Fitting an antibody to an acidic helical surface

The target, a helix-turn-helix DNA binding domain protein from Omegavirus, posed a problem of mixed chemistry. Its largely helical site placed aspartates and glutamate beside arginines and a stretch of nonpolar and aromatic side chains. Covering such a surface strips water from charged groups, a cost that must be repaid through salt bridges or hydrogen bonds.

Target sequence: MFDSYSDADLIRLATDAPYDTEIRAELWDRADMDVAYGRGCELGTELERRGIRKPLPAIMSARVNGTAVDRYRRRWER

Starting antibody Fv: VH: EVQLEESGPELVKPGASVKISCKASGYSFTSYPINWLRQKPGQGLEWIGWVYGDQIGYNEKFKDKATLTADTSSSIVYMHLSSLTSDDNAVYFCTRLSYSGKRMYWGEGTLLTVSS VL: DILMTQTPLSLPVSLGDQASISCRSSQSLLNINGNTYLEWYLQKPGQSPTLLIYKVSNRASGVPDRFSGSGSGTDFTLKISRVEAEDLGVYYCFQIHNGLGTFGAGTKLEVK

Predicted complex (target, then binder):
Amino acid sequence: MFDSYSDADLIRLATDAPYDTEIRAELWDRADMDVAYGRGCELGTELERRGIRKPLPAIMSARVNGTAVDRYRRRWER
Amino acid sequence: EVQLEESGPELVKPGASVKISCKASGYSFTSYPINWLRQKPGQGLEWIGWVYGDQIGYNEKFKDKATLTADTSSSIVYMHLSSLTSDDNAVYFCTRLSYSGKRMYWGEGTLLTVSS
Amino acid sequence: DILMTQTPLSLPVSLGDQASISCRSSQSLLNINGNTYLEWYLQKPGQSPTLLIYKVSNRASGVPDRFSGSGSGTDFTLKISRVEAEDLGVYYCFQIHNGLGTFGAGTKLEVK
């Protein structure tokens, strides 16, 4: 899906479309890959600094109690 | 479309060296690691190492056997194998392994046969 | 290097049985970010391996829910609740931790 995009490209796209969960999911998946391969947490730290948050798990597969429901409500667009 | 194209099969004598290539296309080459694996006939998978942008990692078992390099401008990863013996008979794969459940991509495999 | 000990090496089953495969690492696979990059693969004869489970317990897309992964630290398990004929083949655990990867030796799942 995002195979042709660099990290910098995706960060720009995420900034331009802050509610797009697919772009944010891809960036956080790449942050995981960096940690796995011993490249550190630089991407994840940059994503946090920019407020690019990790998307919540899919609603149908994530059953949670009342406190967690408030966090899931914040991912919906207005 | 993501593709990994390996060089063709190799038949060599003991003590020789070979250089296997893996040309990557259809994706941002430096944004993903390429791993090298091997599988001997009827045996399991062995991890050799990876190239990830300008970084390279090795399985300690293979660090004196394999040397990994990359040409970023042409999107080709190379694996140089030295001092070959029949213990090195295997199919060698370059692969973009999964990350976070994403699709994997495999080269066709390079058959290496070391015989007298 | 990180060793992965996979057991059993051969697992004969009747179709419909539950199957359980274990992997143990020589050191904790927990990363500083709280994640563990442990995966399960199935290789059918004459085919490339396919991904079943990533990050210990997450099923890859298209993998049936009869496959489940669990574990933490050094001890990890793959379970198949009802083995079907399409599930036969060799299963591998794989880990990568701070740039060091390791495959388990494999478990051949076969009909007894």
């Amino acid at each position: 899906m995002f195979d042709s995009y660099s990290d910098a490209d995706l960060i720009r796209l995420a900034t331009d479309a802050p509610y797009d969960t697919e772009i944010r999911a891809e960036l956080w998946d790449r942050a995981d890959m960096d940690v796995a391969y011993g490249r550190g947490c630089e991407l994840g730290t940059e994503l946090e600094r920019r407020g690019i948050r990790k998307p919540l798990p899919a609603i149908m597969s994530a059953r949670v109690n009342g406190t967690a429901v408030d966090r899931y409500r914040r991912r919906w667009e207005r | 479309e993501v593709q990994l194209e390996e060089s063709g099969p190799e038949l060599v004598k003991p003590g020789a060296s070979v250089k296997i290539s893996c040309k990557a296309s259809g994706y941002s080459f430096t944004s993903y690691p390429i791993n090298w694996l091997r599988q001997k006939p009827g045996q399991g998978l062995e991890w050799i190492g990876w190239v990830y942008g300008d970084q390279i990692g090795y399985n300690e078992k293979f660090k004196d056997k394999a040397t990994l390099t990359a040409d970023t401008s042409s999107s080709i990863v190379y694996m140089h194998l030295s001092s070959l013996t029949s213990d090195d008979n295997a199919v060698y794969f370059c692969t973009r392994l999964s990350y976070s459940g994403k699709r994997m991509y495999w080269g066709e495999g390079t058959l290496l046969t070391v015989s007298s | 290097d990180i060793l992965m000990t996979q057991t059993p090496l051969s697992l004969p089953v009747s179709l419909g049985d539950q199957a359980s495969i274990s992997c143990r690492s020589s050191q904790s696979l927990l990363n500083i970010n709280g994640n563990t990059y442990l995966e399960w693969y199935l290789q059918k004869p004459g085919q490339s391996p396919t991904l079943l489970i990533y990050k210990v317990s997450n099923r890859a897309s298209g993998v049936p829910d009869r496959f489940s992964g669990s574990g933490s630290g050094t001890d990890f398990t793959l379970k198949i609740s009802r083995v079907e004929a399409e599930d036969l083949g060799v299963y591998y655990c794989f880990q990568i931790h701070n740039g060091l990867g390791t495959f388990g030796a494999g478990t051949k799942l076969e009909v007894k």

The structures and effects on binding described here came from a prediction model, so they are plausible guesses and not measurements. Residues are numbered sequentially along each chain. Each round mutated the template, meaning the best design up to that point.

Round 1. Heavy-chain Y99->N, in CDR-H3, was predicted to be tolerated, with no real gain, and the template stayed as it was. The tyrosine had hydrogen-bonded to target E26 and lain against target E26, D29 and M33. The shorter asparagine kept only the M33 contact, which suggested that the ring's other interactions contributed little on balance.

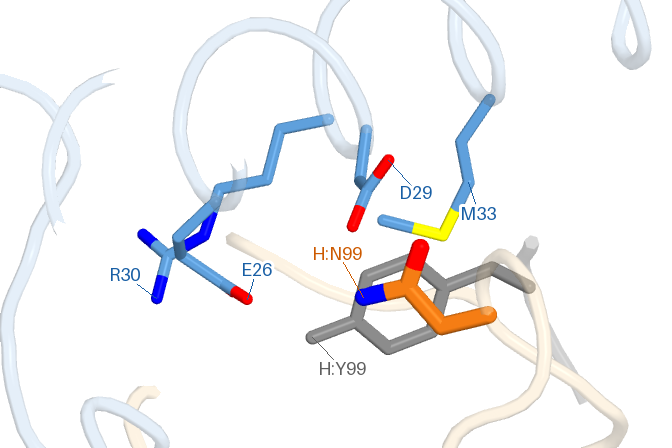
Heavy-chain Y99->N near target E26, D29, R30 and M33, with the old side chain in gray, the new one in orange and target residues in blue. Throughout, dashed lines are the polar contacts of just the one model drawn; the text goes by what most predictions agree on, which may be fewer bonds.

Round 2. Heavy-chain Y105->I, also in CDR-H3, came out about level with the template and was not kept. The tyrosine had only grazed target D3, and isoleucine made no lasting contact. Elsewhere, light-chain K55 settled against its salt-bridge partner, target D32. Position 105 appeared to lie at the margin of the interface.

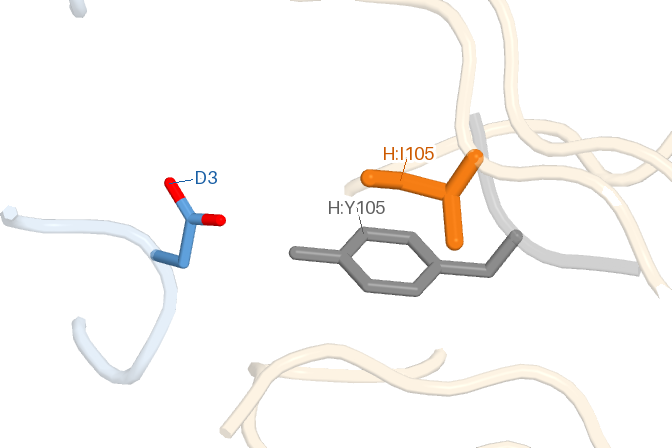
Heavy-chain Y105->I, shown with target D3.

Round 3. Light-chain N31->D, in CDR-L1, was predicted to be severely damaging and was dropped. The asparagine had rested against target V35, whereas the aspartate had no steady contact, and the antibody adopted a different pose. Because the two side chains are nearly the same shape, charge was a likely cause: a carboxylate is costly to bury beside a valine, especially on an already acidic surface.

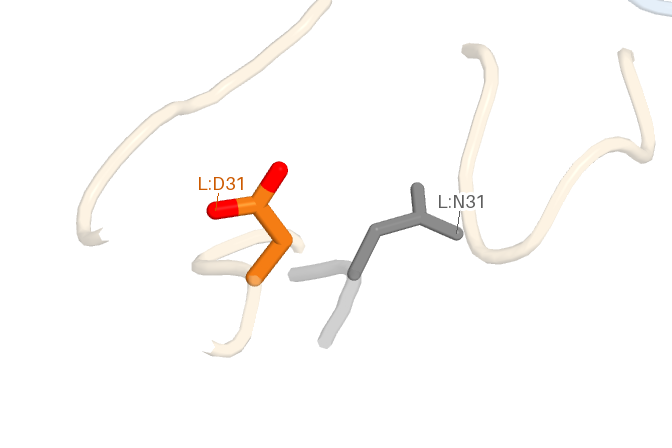
Light-chain N31->D, with the template laid onto the variant's pose.

Round 4. Light-chain K55->E + G99->W was strongly disfavored by the calculation, so the template stood. K55 in CDR-L2 had formed a salt bridge with target D32, and G99 in CDR-L3 a hydrogen bond between its own backbone and that of target A36. The variant could not be placed reliably. Glutamate may have repelled the aspartate, and tryptophan may have been too bulky, but this round could not separate the two effects.

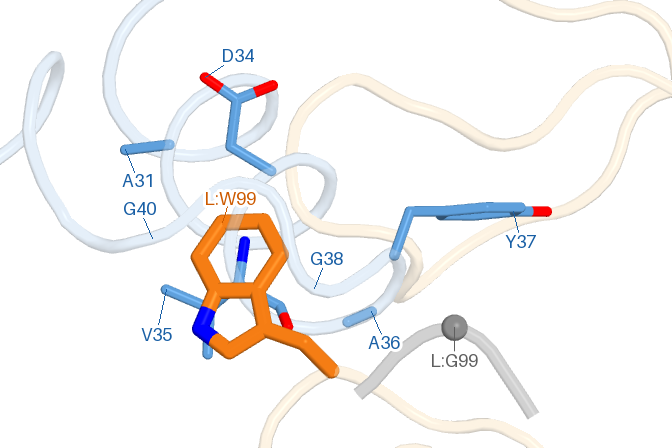
Light-chain G99->W, with the variant laid onto the template's pose near target D34, V35, A36, Y37 and G38.

Round 5. Light-chain G99->S alone was far inferior by the score and was discarded. Where glycine had bonded to the backbone of target A36, there was again no dependable pose. Since even a small side chain had this effect, the position probably required the close approach or unusual backbone angles that glycine allows. That reading also fitted the tryptophan variant, and it left the cost of reversing the charge at light-chain K55 unknown.

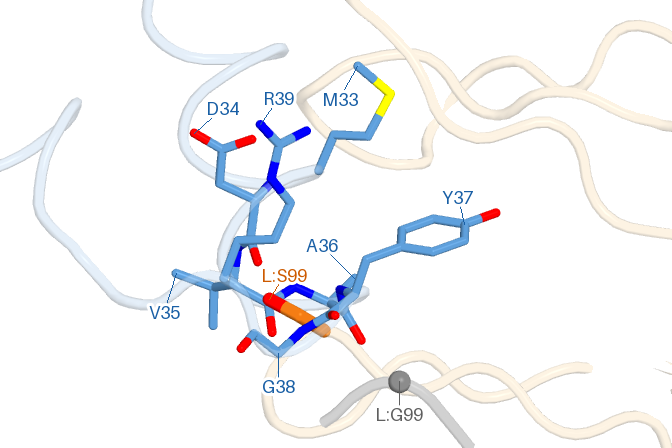
Light-chain G99->S, with the variant laid onto the template's pose near target residues M33 through R39.

Round 6. Heavy-chain S31->R + Q55->E was predicted to be advantageous and became the template. In CDR-H1, serine had merely brushed the target, while arginine reached salt bridges with target D7 and D34 and lay against D7 and R30. It also came near the like charges of target R30 and R39. In CDR-H2, glutamate replaced glutamine's hydrogen bond and packing against target R39 with a salt bridge.

Nearby contacts shifted as well: heavy-chain V2 left target D3, and heavy-chain Y99 traded its bond to target E26 and packing against D29 for contact with target Y37. Better charge pairing plausibly outweighed any losses and repulsion, although neither mutation was tested alone.

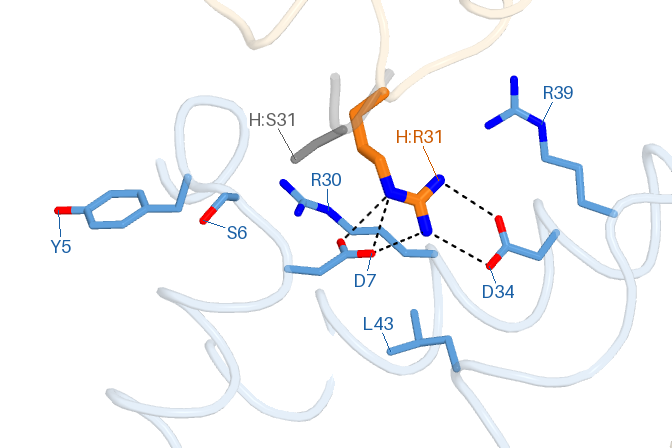
Heavy-chain S31->R among target residues including D7, R30, D34 and R39.

Round 7. Heavy-chain L97->P, in CDR-H3, was superior by the score and was carried forward. Leucine had made no consistent contact, but proline sat against target Y37. Heavy-chain N35 also came to pack against that tyrosine as heavy-chain Y99 moved from it to target D32, and the backbone of heavy-chain G26 gained a hydrogen bond to target S4. Proline rings pair well with aromatic faces and restrict a loop's motion, and either property could have helped.

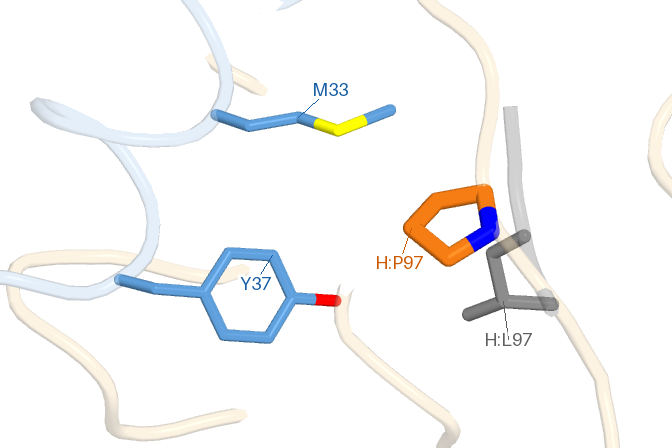
Heavy-chain L97->P beside target M33 and Y37.

Round 8. Light-chain N33->K, in CDR-L1, was disfavored by the calculation and set aside. Asparagine had touched target V35, and lysine reached target C41 instead. Light-chain K55 also ended up near the like charge of target K54. Reduced cover of the valine, together with that repulsion, may have accounted for the decline.

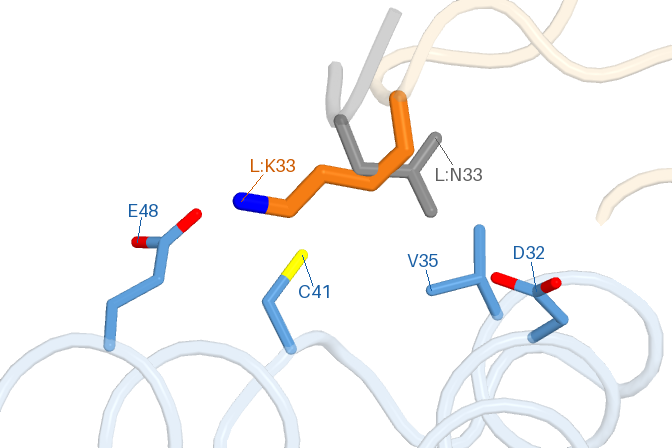
Light-chain N33->K with target D32, V35, C41 and E48.

Round 9. Heavy-chain S100->Y, in CDR-H3, made no appreciable difference by the score and was not adopted. Serine had contacted target D29, and tyrosine extended that contact to target W28 and P55. Covering more surface did not in itself improve the prediction.

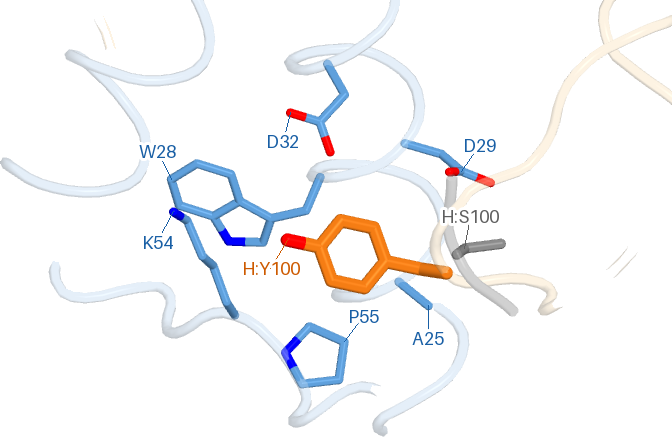
Heavy-chain S100->Y near target residues including W28, D29 and P55.

Round 10. Heavy-chain S100->Q was predicted to be tolerated but offered no advantage, so serine remained. Glutamine kept the contact with target D29, added A25 and W28, and hydrogen-bonded to target D32. With small, aromatic and amide side chains all faring alike, this position seemed permissive. Perhaps the added contacts only repaid the cost of desolvating and ordering a larger group.

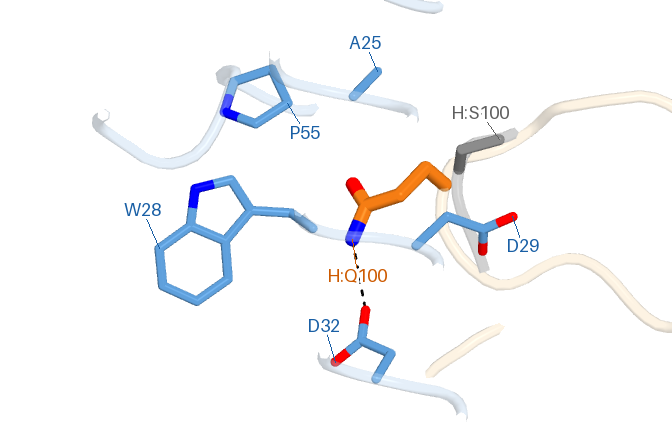
Heavy-chain S100->Q with target A25, W28, D29, D32 and P55.

Round 11. Light-chain Y54->A, in the framework next to CDR-L2, was favored by the calculation and entered the template. Neither residue touched the target steadily, so the contacts did not explain the gain. Removing the ring might have given neighboring loops room to settle, but that was conjecture.

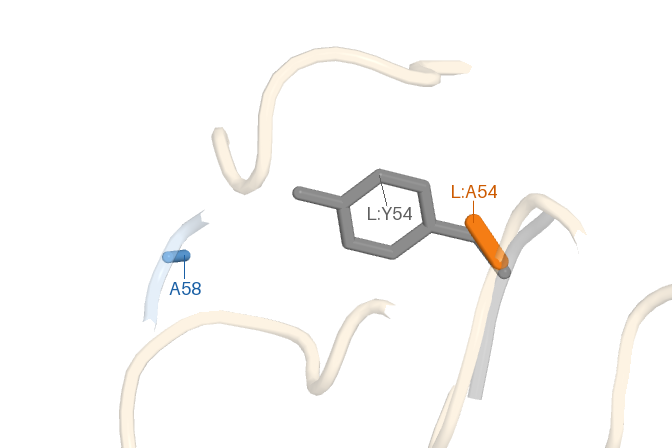
Light-chain Y54->A, shown with target A58.

Round 12. Heavy-chain P33->I, in CDR-H1, was predicted to be highly damaging, and proline was retained. Isoleucine contacted target M33 and Y37 just as proline had, but heavy-chain P97 lost its contact with target Y37. The larger, branched side chain probably disturbed the fit around that tyrosine or altered the loop's shape. Keeping the same partners was no guarantee of fitting them equally well.

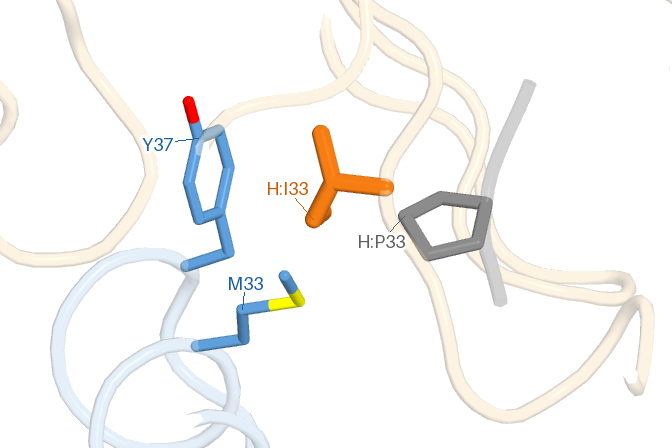
Heavy-chain P33->I beside target M33 and Y37.

Round 13. Heavy-chain Y99->L + light-chain Y37->L was inferior by the score and went no further. The heavy-chain leucine still met target D29, D32 and M33, but lacked the tyrosine's backbone hydrogen bond to D29 and its contact with target A36. The light-chain leucine, in CDR-L1, still touched target D32 but lost the hydrogen bond to it, along with contacts to target V35 and A36.

CDR-H1 also lost contacts with target S4 and R30, and gains such as a bond from light-chain N31 to target D32 did not compensate. The tolerance seen in round 1 pointed toward the light-chain mutation as the costlier one, but that round had used a different substitution and an earlier template.

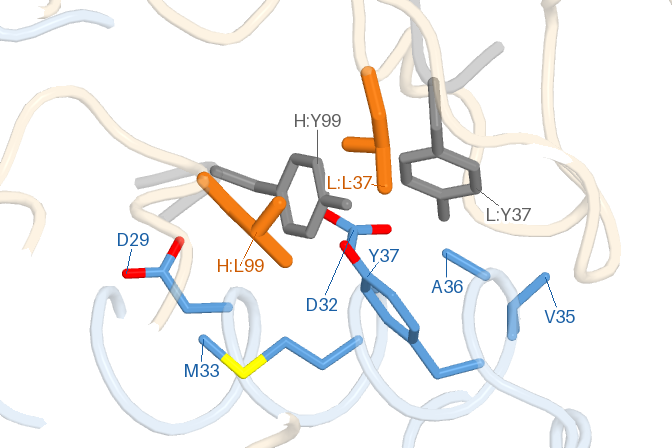
Heavy-chain Y99->L + light-chain Y37->L with target D29, D32, M33, V35, A36 and Y37.

Round 14. Heavy-chain Y27->I, in CDR-H1, was predicted to be damaging and was not kept. Tyrosine had lain against target D3, which isoleucine scarcely reached. The bond from heavy-chain G26 to target S4 disappeared, as did the contact between heavy-chain Y99 and target A36. The aromatic ring may have supported the loop against the target's N-terminal end.

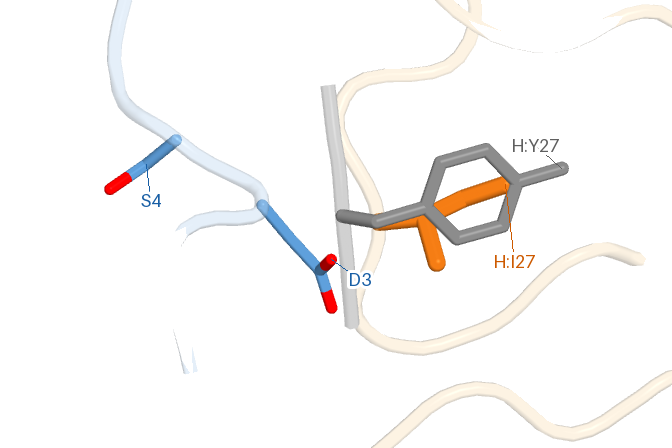
Heavy-chain Y27->I near target D3 and S4.

Round 15. Heavy-chain P97->R was disfavored by the calculation, leaving the template unchanged. Arginine touched target M33 and hydrogen-bonded to target Y37, in place of proline's packing against that ring. Heavy-chain G26, Y32 and Y99 lost contacts with target S4, D3 and A36, respectively. Since proline had outdone both leucine and arginine here, compactness and rigidity seemed to matter more than reach.

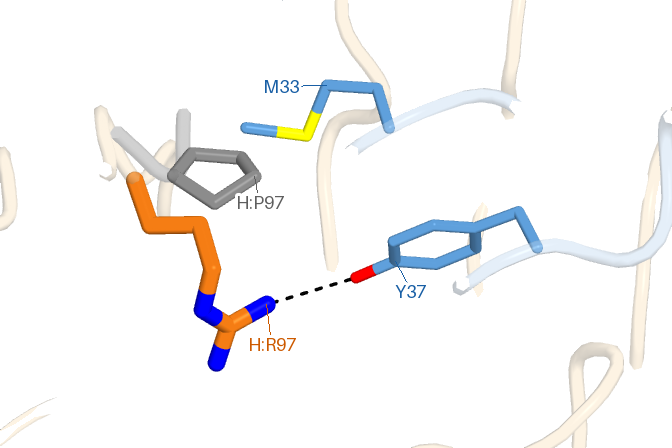
Heavy-chain P97->R beside target M33 and Y37.

The best design overall was the template from round 11, carrying heavy-chain S31->R + Q55->E + L97->P and light-chain Y54->A. It was far superior to the starting antibody by the score, and its interface was predicted with confidence.

Final sequence: VH: EVQLEESGPELVKPGASVKISCKASGYSFTRYPINWLRQKPGQGLEWIGWVYGDEIGYNEKFKDKATLTADTSSSIVYMHLSSLTSDDNAVYFCTRPSYSGKRMYWGEGTLLTVSS VL: DILMTQTPLSLPVSLGDQASISCRSSQSLLNINGNTYLEWYLQKPGQSPTLLIAKVSNRASGVPDRFSGSGSGTDFTLKISRVEAEDLGVYYCFQIHNGLGTFGAGTKLEVK

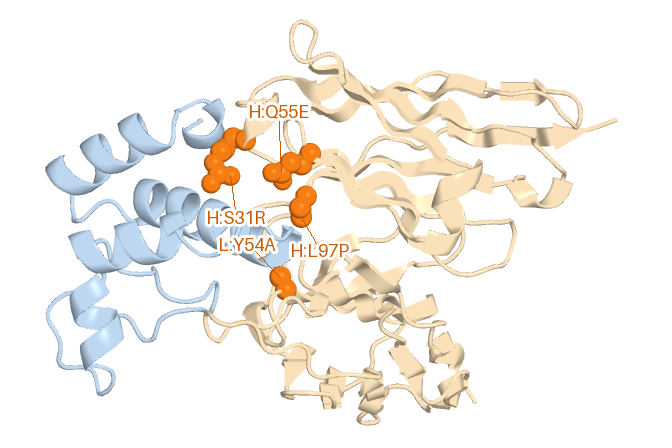
The whole final complex, with the target in pale blue, the antibody in pale orange and side chains that differ from the start as orange spheres.

Taken together, the predictions favored a close fit around target M33 and Y37, supplied by compact prolines at heavy-chain 33 and 97, aromatic rings at heavy-chain 50 and 52, and a hydrogen bond from heavy-chain N35. Around this center they favored complementary charges, with heavy-chain R31 facing target D7 and D34 and heavy-chain E55 facing target R39, judged as a pair. Heavy-chain R96, heavy-chain K102 and light-chain K55 also formed modelled salt bridges, to target D3, E26 and D32, although none was tested alone.

Along target V35 and A36, the predictions favored neutral asparagines at light-chain 31 and 33, glycine at light-chain 99 and, less certainly, tyrosine at light-chain 37. They also preferred tyrosine at heavy-chain 27 and alanine at light-chain 54, while heavy-chain 99, 100 and 105 accepted the single mutations tried. The changes to avoid, by these predictions, were new charges in CDR-L1 near target V35, a side chain at light-chain 99, and larger residues in place of the two prolines against target Y37.